Target, a peptidase C14 caspase domain-containing protein: MKRSLHIGINDYPGTNSDLSGCVNDANDWLAALDARGFQTTLLVDGQATKSKMQETIATLIGETGRDDIGVITFSGHGTWVPDDNSDEPDGRDEALCPYDINEGHVLIDDELYELFCERKRGARIILISDSCHSGTVTRMADILPGTRTRSGLAQKIRFLAPEIFLKGDKERLVRARQVENMRAHAKIRAAAVLMAGCKDNEYSYDANFNGRPNGAFTFVALKALEQLPVNATYKEWLQKIRQSLPHVQYPQTPQLSGSYEQRCKWLVFSE

Starting binder, a nanobody numbered sequentially along its chain: QVQLQESGGGLVQPGGSLRLSCAASGTGELSLYMGWYRQAPGKERELVASIIGDGLPDYAESVEGRFTISRDNVKNTLYLQMNSLKPEDTAMYYCRDETLESWGQGTQVTVSS

Here is the predicted structure of the unmutated complex.
């Protein structure tokens, strides 16, 4: 069985932090996977609440059996929260921003990892994420120094500052300010393969190509996918993506995580 | 704003070759996503080839195998190598910055006996 879930969020009510390319990303991934025989599910904007994301991810994982493949794509804001579960010096936990982030609903790495840990033995679960987690607790200007090109193109990044959704929780906001300069210790993890749009210390860009918004990573990754041979590995897909990213306009370096076999032997989107 | 200037067009016999160039002026650099378009008289402008970075070219079916898009990041120049030219390739050829949606002024290619 081949199943996929595509999540894309442009609209973040109450945050003044809307994006442009994420719904297009989700639809473009859906079209690519549908053309490869996947049974697809789509969650966009108001459909992509925290509870719905958790439910739909759990359903995909539960339905993905031995020798099956499940693919999850996320395009939207990343963020982080202070780590609440340590007796040690506090760190940051990476998180995905659901549609209802302004109500304090955050999907943290531990919650996502617990969902992935329910996968059946022998099931292939692939996560593709076009978001970033490297910003500070306080909202920066809409244009970051790294997003200005020599042509003057203004670009948004796919990061939501924790202050925006923690302002109603003074204890957590204080903790966030205490740890914002620490390196992230907990990252978004998948139980198998993760393909991410940038390094831990980079941004993912909400871009525009030929008048159509897309994430820069998603745009390049899908074009590279179209040009892969049918028996290409995930490593070969990453190598082709890296012929185009990083770029001076989009200084983001796509990443591939997984075991040697998962990266170098598994064929892209094959069970 | 980046200004794009095409060059290298001209008159050529069927089966001949031309190399088009597109240079960005000023302090600008070519964007990640660049393209070549053409417009024959009485027809709509059509995509001929595009390139993302250095390694992801894409071609219209009518030119695949005959045309090659490339870029030189040192010279900050986009190229279109056109081989085995046919009369139906006759058109005004335009360079486009697909990120900024800006066009060059065009260069005429005429394939005729």
């Amino acid at each position: 069985m081949k199943r996929s879930l595509h999540i894309g969020i442009n609209d973040y009510p109450g945050t003044n932090s809307d994006l442009s390319g994420c719904v297009n990303d989700a639809n473009d991934w859906l079209a690519a996977l549908d053309a490869r025989g996947f049974q697809t599910t789509l969650l966009v904007d108001g459909q992509a609440t925290k509870s719905k994301m958790q439910e739909t991810i759990a359903t995909l994982i539960g339905e993905t059996g031995r020798d099956d493949i499940g693919v999850i794509t996320f395009s939207g804001h990343g963020t982080w929260v202070p780590d609440d579960n340590s007796d040690e010096p506090d760190g940051r936990d990476e998180a995905l921003c659901p549609y209802d982030i302004n109500e304090g609903h955050v999907l943290i790495d531990d919650e996502l990892y617990e969902l992935f840990c329910e996968r059946k033995r022998g099931a292939r679960i692939i996560l593709i994420s076009d978001s970033c987690h490297s910003g500070t607790v306080t909202r920066m200007a809409d244009i970051l120094p790294g997003t200005r090109t020599r042509s003057g193109l203004a670009q948004k990044i796919r990061f939501l500052a924790p202050e925006i959704f923690l302002k109603g929780d003074k204890e957590r906001l204080v903790r966030a300010r205490q740890v914002e300069n620490m390196r992230a210790h907990a990252k978004i993890r998948a139980a198998a393969v993760l393909m991410a749009g940038c390094k831990d210390n980079e941004y993912s860009y909400d871009a525009n190509f030929n008048g159509r918004p897309n994430g820069a990573f998603t745009f390049v990754a899908l074009k590279a996918l179209e040009q892969l041979p049918v028996n290409a590995t995930y490593k070969e897909w990453l190598q082709k993506i890296r012929q185009s990213l990083p770029h001076v306009q989009y200084p983001q370096t796509p990443q591939l995580s997984g075991s040697y076999e998962q990266r170098c032997k598994w064929l892209v989107f094959s069970e | 704003q980046v200004q794009l200037q095409e060059s290298g067009g001209g008159l050529v016999q069927p089966g001949g070759s031309l190399r088009l160039s597109c240079a960005a002026s000023g302090t600008g650099e070519l964007s990640l996503y660049m393209g070549w378009y053409r417009q024959a008289p009485g027809k709509e402008r059509e995509l001929v080839a595009s390139i993302i970075g250095d390694g992801l070219p894409d071609y219209a079916e009518s030119v695949e195998g005959r045309f090659t898009i490339s870029r030189d990041n040192v010279k900050n120049t986009l190229y279109l190598q056109m081989n085995s030219l046919k009369p139906e390739d006759t058109a005004m050829y335009y360079c486009r910055d697909e990120t900024l949606e800006s066009w060059g002024q065009g260069t005429q290619v005429t394939v005729s006996s």

The site combines a helical face of the target (Phe219, Val220, Lys223, Ala224, Gln227, Lys240, Gln243, Ser244), strand residues Asn208 and Phe209, and loops carrying Leu153, Asn210, Gly211 and His247 through Tyr250. The binder's CDR2 lies against the helices, CDR1 reaches Phe209, Phe219 and the His247 loop, and CDR3 sits beside Asn210. All structures and binding outcomes here are computed, not measured. Each variant is compared with the parent sequence, meaning the best design so far.

Upon swapping isoleucine 52 to serine in CDR2, the complex is predicted to form far less readily. Ile52 rests against the target's Phe219, Lys223 and Ser244, with a backbone hydrogen bond to Ser244. The variant has no reliable modelled pose, so its contacts can't be read, but a small polar serine probably cannot replace that hydrophobic bulk.

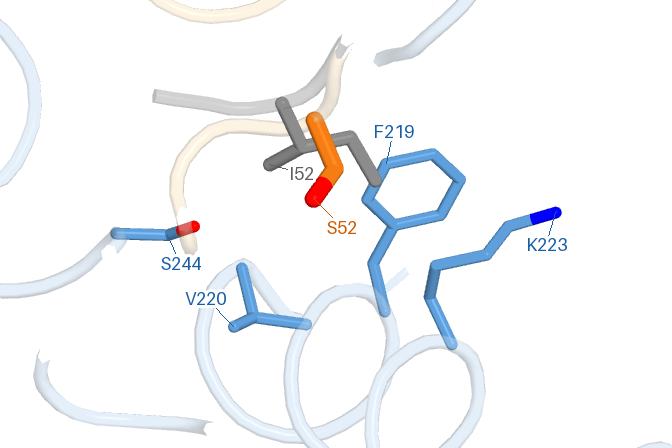
Isoleucine 52 to serine, laid onto the parent's pose near Phe219, Lys223 and Ser244, with the old side chain gray, the new one orange and target residues blue. These views use one predicted model apiece and draw its polar contacts as dashes; only those that persist from model to model count as bonds in the text.

Per the model, binding after swapping threonine 99 to serine in CDR3 moves neither up nor down. Both residues only graze the target's Asn208, Phe209, Gln249 and Tyr250. Serine gives up a faint touch on Leu153, which apparently contributes little.

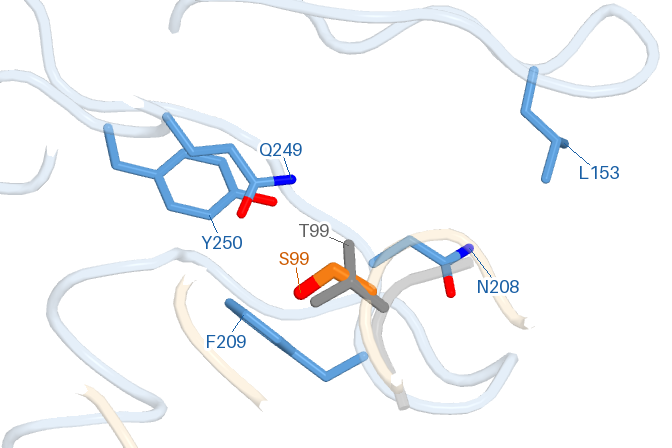
Threonine 99 to serine, with the target's Leu153, Asn208, Phe209, Gln249 and Tyr250.

Changing isoleucine 52 to methionine is predicted to make the binder far inferior to the parent sequence. Methionine keeps the backbone bond to the target's Ser244 and the contact with Phe219, but trades packing on Lys223 and Ser244 for Val220. Since serine also fails here, the spot seems to need isoleucine's compact, branched shape as well as its hydrophobicity.

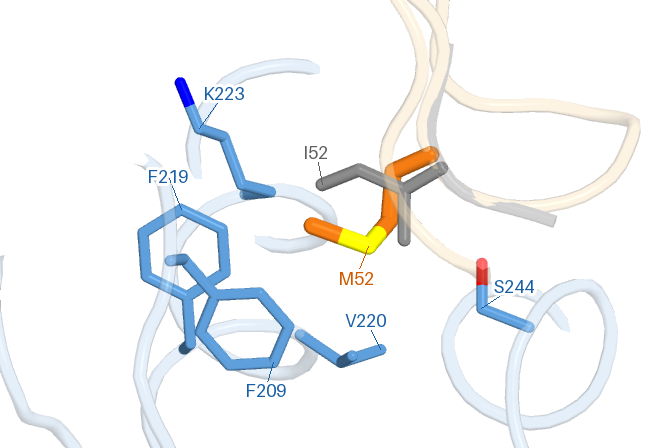
Isoleucine 52 to methionine, with the target's Phe219, Val220, Lys223 and Ser244.

Given aspartate 54 to valine in CDR2, the model expects improved binding. Aspartate brushes the target's Gln243, and valine brushes both Gln243 and Ser244, too small a difference to explain the gain. Removing a charge that has no partner may help. Val54 joins the parent sequence.

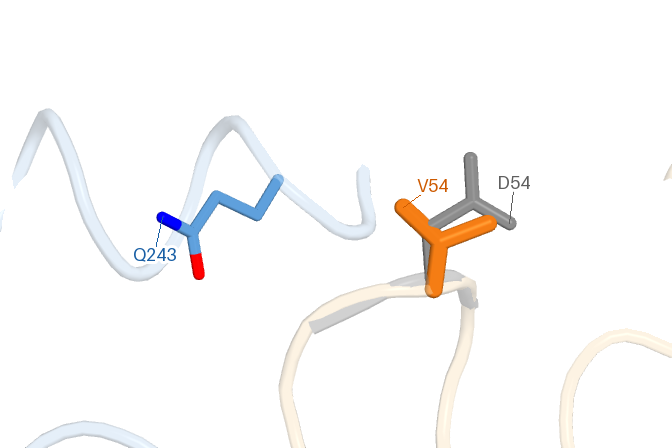
Aspartate 54 to valine, beside the target's Gln243.

With glutamate 29 to tyrosine in CDR1, the modelled complex forms about as readily as before. Glutamate hardly reaches the target's Val248, whereas tyrosine lies against Val248 and Gln249, and the binder's Leu30 gains a backbone hydrogen bond to His247. Extra contact does not automatically pay, and the swap is dropped.

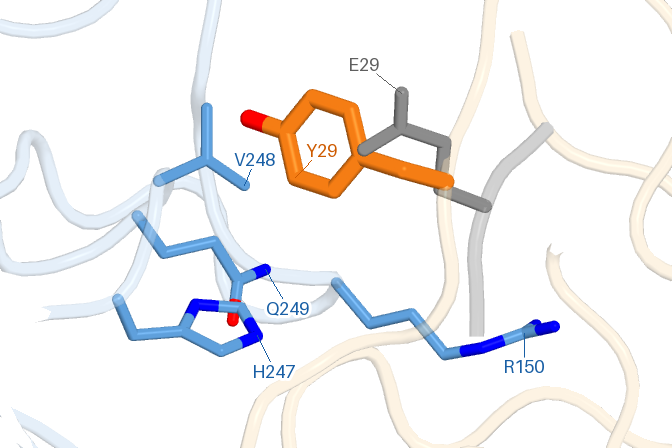
Glutamate 29 to tyrosine, with the target's His247, Val248 and Gln249.

After swapping leucine 32 to valine in CDR1, predicted binding moves sharply downward. Leu32 nestles among the target's Phe209, Ser244, His247 and Tyr250. Valine keeps His247, Tyr250 and a backbone hydrogen bond to Gln249, but loses Phe209 and Ser244. One carbon shorter, it likely leaves this largely aromatic pocket underfilled.

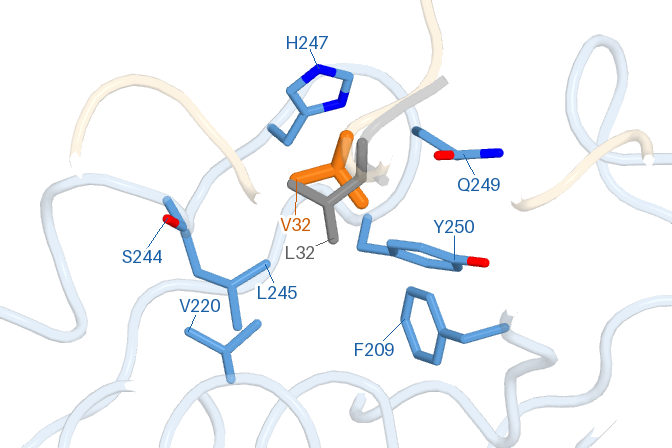
Leucine 32 to valine, with the target's Phe209, Ser244, His247, Gln249 and Tyr250.

Swapping serine 31 to glycine in CDR1 leaves the binder on par with the parent sequence in predicted binding. Serine's hydrogen bond to the target's Gln249 disappears, and glycine only skims His247 and Gln249. Meanwhile the binder's Leu30 gains a backbone bond to His247 and its Thr99 settles against Gln249, which may compensate. Ser31 stays.

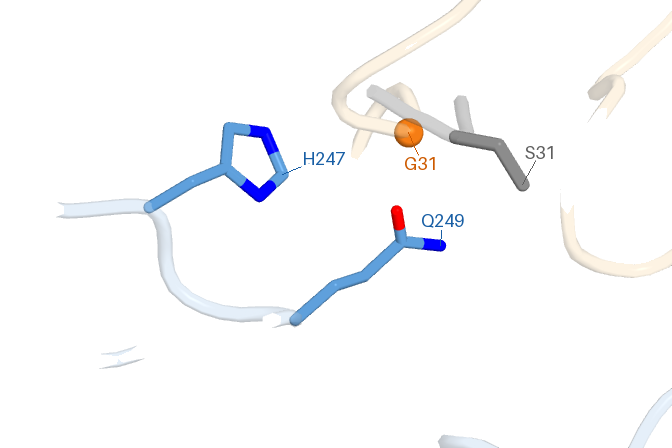
Serine 31 to glycine, with the target's His247 and Gln249.

For glutamate 101 to leucine in CDR3, the model expects better binding. Glutamate hydrogen bonds to the backbone of the target's Gly211, while leucine lies against Asn210 instead. Nonpolar packing plausibly offers more here than a bond made by a charged group that must shed water. The gain comes even though the binder's Asp58 now sits near the target's like-charged Glu226. Leu101 is carried forward alongside Val54.

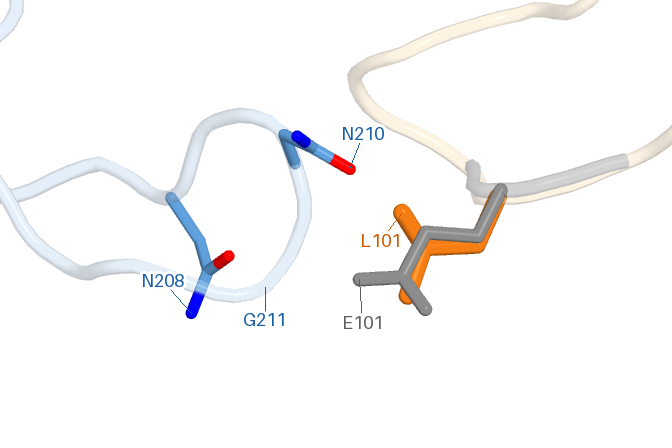
Glutamate 101 to leucine, with the target's Asn208, Asn210 and Gly211.

Upon changing tyrosine 33 to histidine in CDR1, the complex is predicted to form less readily. Both rings contact the target's Phe209 and Phe219, and Asp58's unfavorable approach to Glu226 actually goes away, so the contacts alone don't explain the loss. Histidine's smaller, more polar ring may simply be a poorer partner for two phenylalanines.

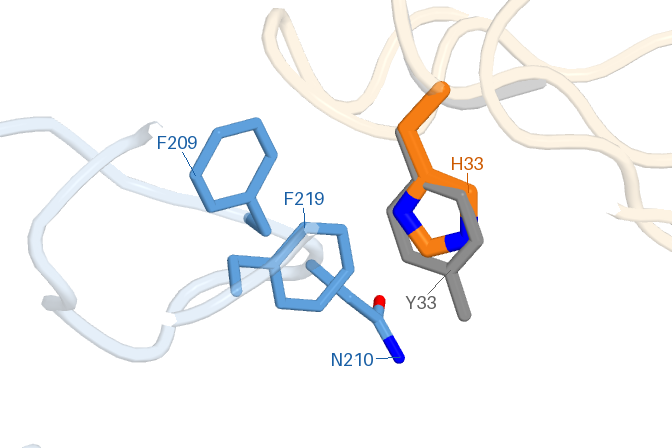
Tyrosine 33 to histidine, with the target's Phe209, Asn210 and Phe219.

Per the model, leucine 56 to valine in CDR2 moves binding downward. Leucine spans the target's Lys223, Ala224 and Lys240, while valine holds only Lys223. The binder also loses Asp58's salt bridge to Lys223 and Thr99's packing on Leu153. It gains a Gly55 backbone bond to Lys240 and a Leu100 contact with Arg150, and Asp58 clears Glu226, but these don't make up the difference. Leucine's reach probably matters because it covers both the alanine and the nonpolar stems of the lysines.

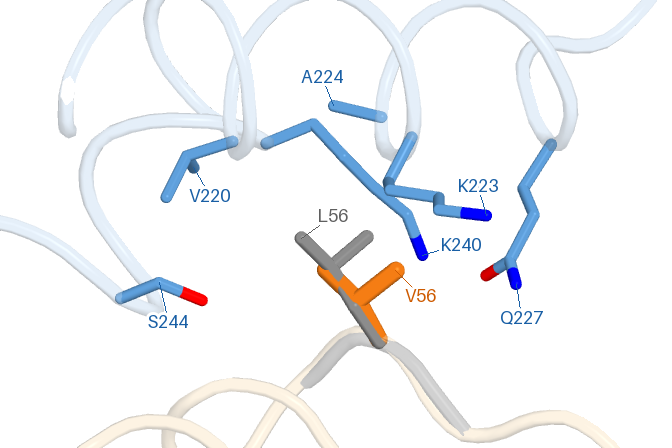
Leucine 56 to valine, with the target's Lys223, Ala224, Gln227 and Lys240.

Swapping arginine 96 to threonine in CDR3 is predicted to make the binder inferior to the parent sequence. Arginine hydrogen bonds to the target's Asn210, whereas threonine, presumably too short, makes no lasting contact. The binder's Thr99 also loses its packing on Leu153. Glu29 settling on the target's Val248 and Asp58 leaving Glu226 do not rescue the variant.

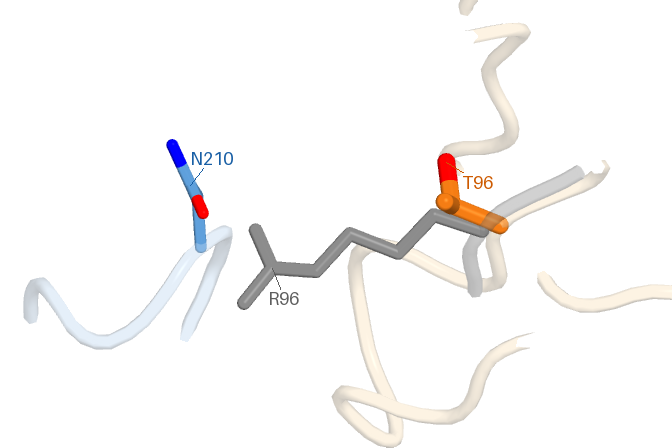
Arginine 96 to threonine, near the target's Asn210.

Given threonine 27 to glutamate in CDR1, the model expects essentially unaltered binding. Thr27 has no persistent target contact in the current parent, and glutamate only brushes Arg150, so the opposite charges yield no salt bridge. Asp58 again moves away from Glu226 without apparent benefit. Thr27 stays.

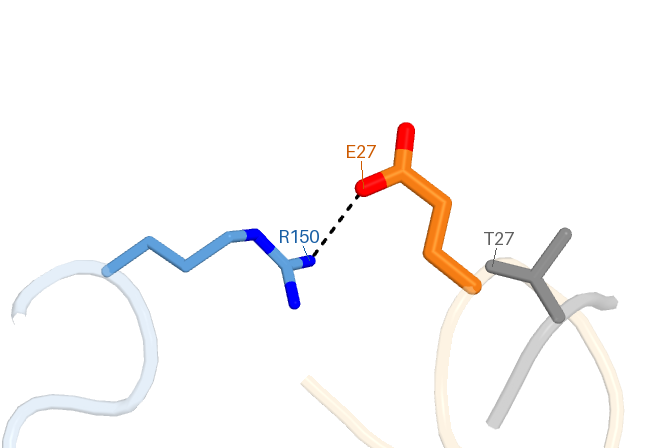
Threonine 27 to glutamate, near the target's Arg150.

With threonine 99 to valine, the modelled complex forms more readily. In this parent, threonine rests on the target's Leu153. Valine keeps that contact and adds Phe209, while Asp58 clears Glu226. Valine has nearly threonine's shape with a methyl in place of the hydroxyl, which likely suits these hydrophobic neighbors. That fits the earlier serine variant, which kept a hydroxyl and gained nothing. Val99 enters the parent sequence.

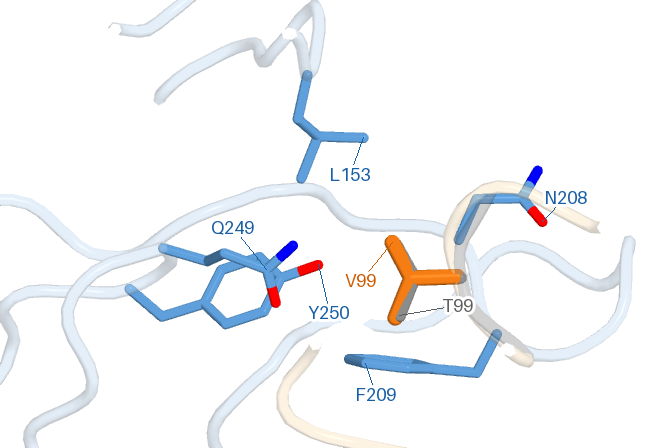
Threonine 99 to valine, with the target's Leu153, Phe209 and Tyr250.

After leucine 101 to isoleucine, predicted binding shifts neither up nor down. Both side chains lie against the target's Asn210, suggesting that this spot cares more about nonpolar character than about branching. Leu101 stays.

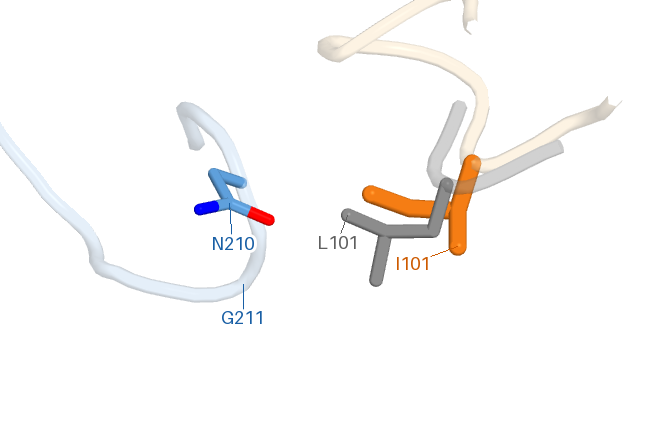
Leucine 101 to isoleucine, with the target's Asn210 and Gly211.

The best design overall carries aspartate 54 to valine, threonine 99 to valine and glutamate 101 to leucine. It is predicted to bind far better than the starting nanobody, with a confidently modelled interface.

Final sequence: QVQLQESGGGLVQPGGSLRLSCAASGTGELSLYMGWYRQAPGKERELVASIIGVGLPDYAESVEGRFTISRDNVKNTLYLQMNSLKPEDTAMYYCRDEVLLSWGQGTQVTVSS

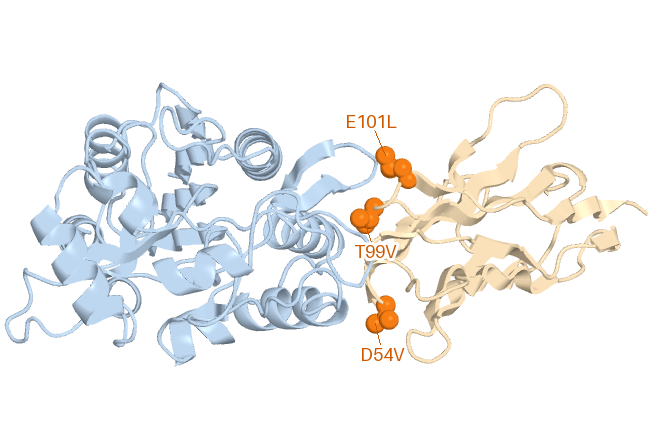
The whole final complex, with the target pale blue, the binder pale orange and side chains that differ from the start as orange spheres.

For this target, the predictions favor a closely fitted hydrophobic core. On the binder, that means Leu32 filling the pocket by the target's Phe209, His247 and Tyr250, branched Ile52 on Phe219 and Lys223, Tyr33's large ring against both phenylalanines, and Leu56 reaching across Lys223, Ala224 and Lys240. Arg96's long polar side chain is worth keeping for its bond to the target's Asn210.

Around that core, the predictions favor nonpolar binder residues: valine at 54, valine at 99 against the target's Leu153 and Phe209, and leucine or isoleucine at 101 against Asn210. Binder positions 27, 29 and 31 look indifferent to the swaps tried. What they disfavor is shortening the side chains at 32, 33, 56 or 96, changing the size or shape of Ile52, and leaving acidic residues at 54 and 101.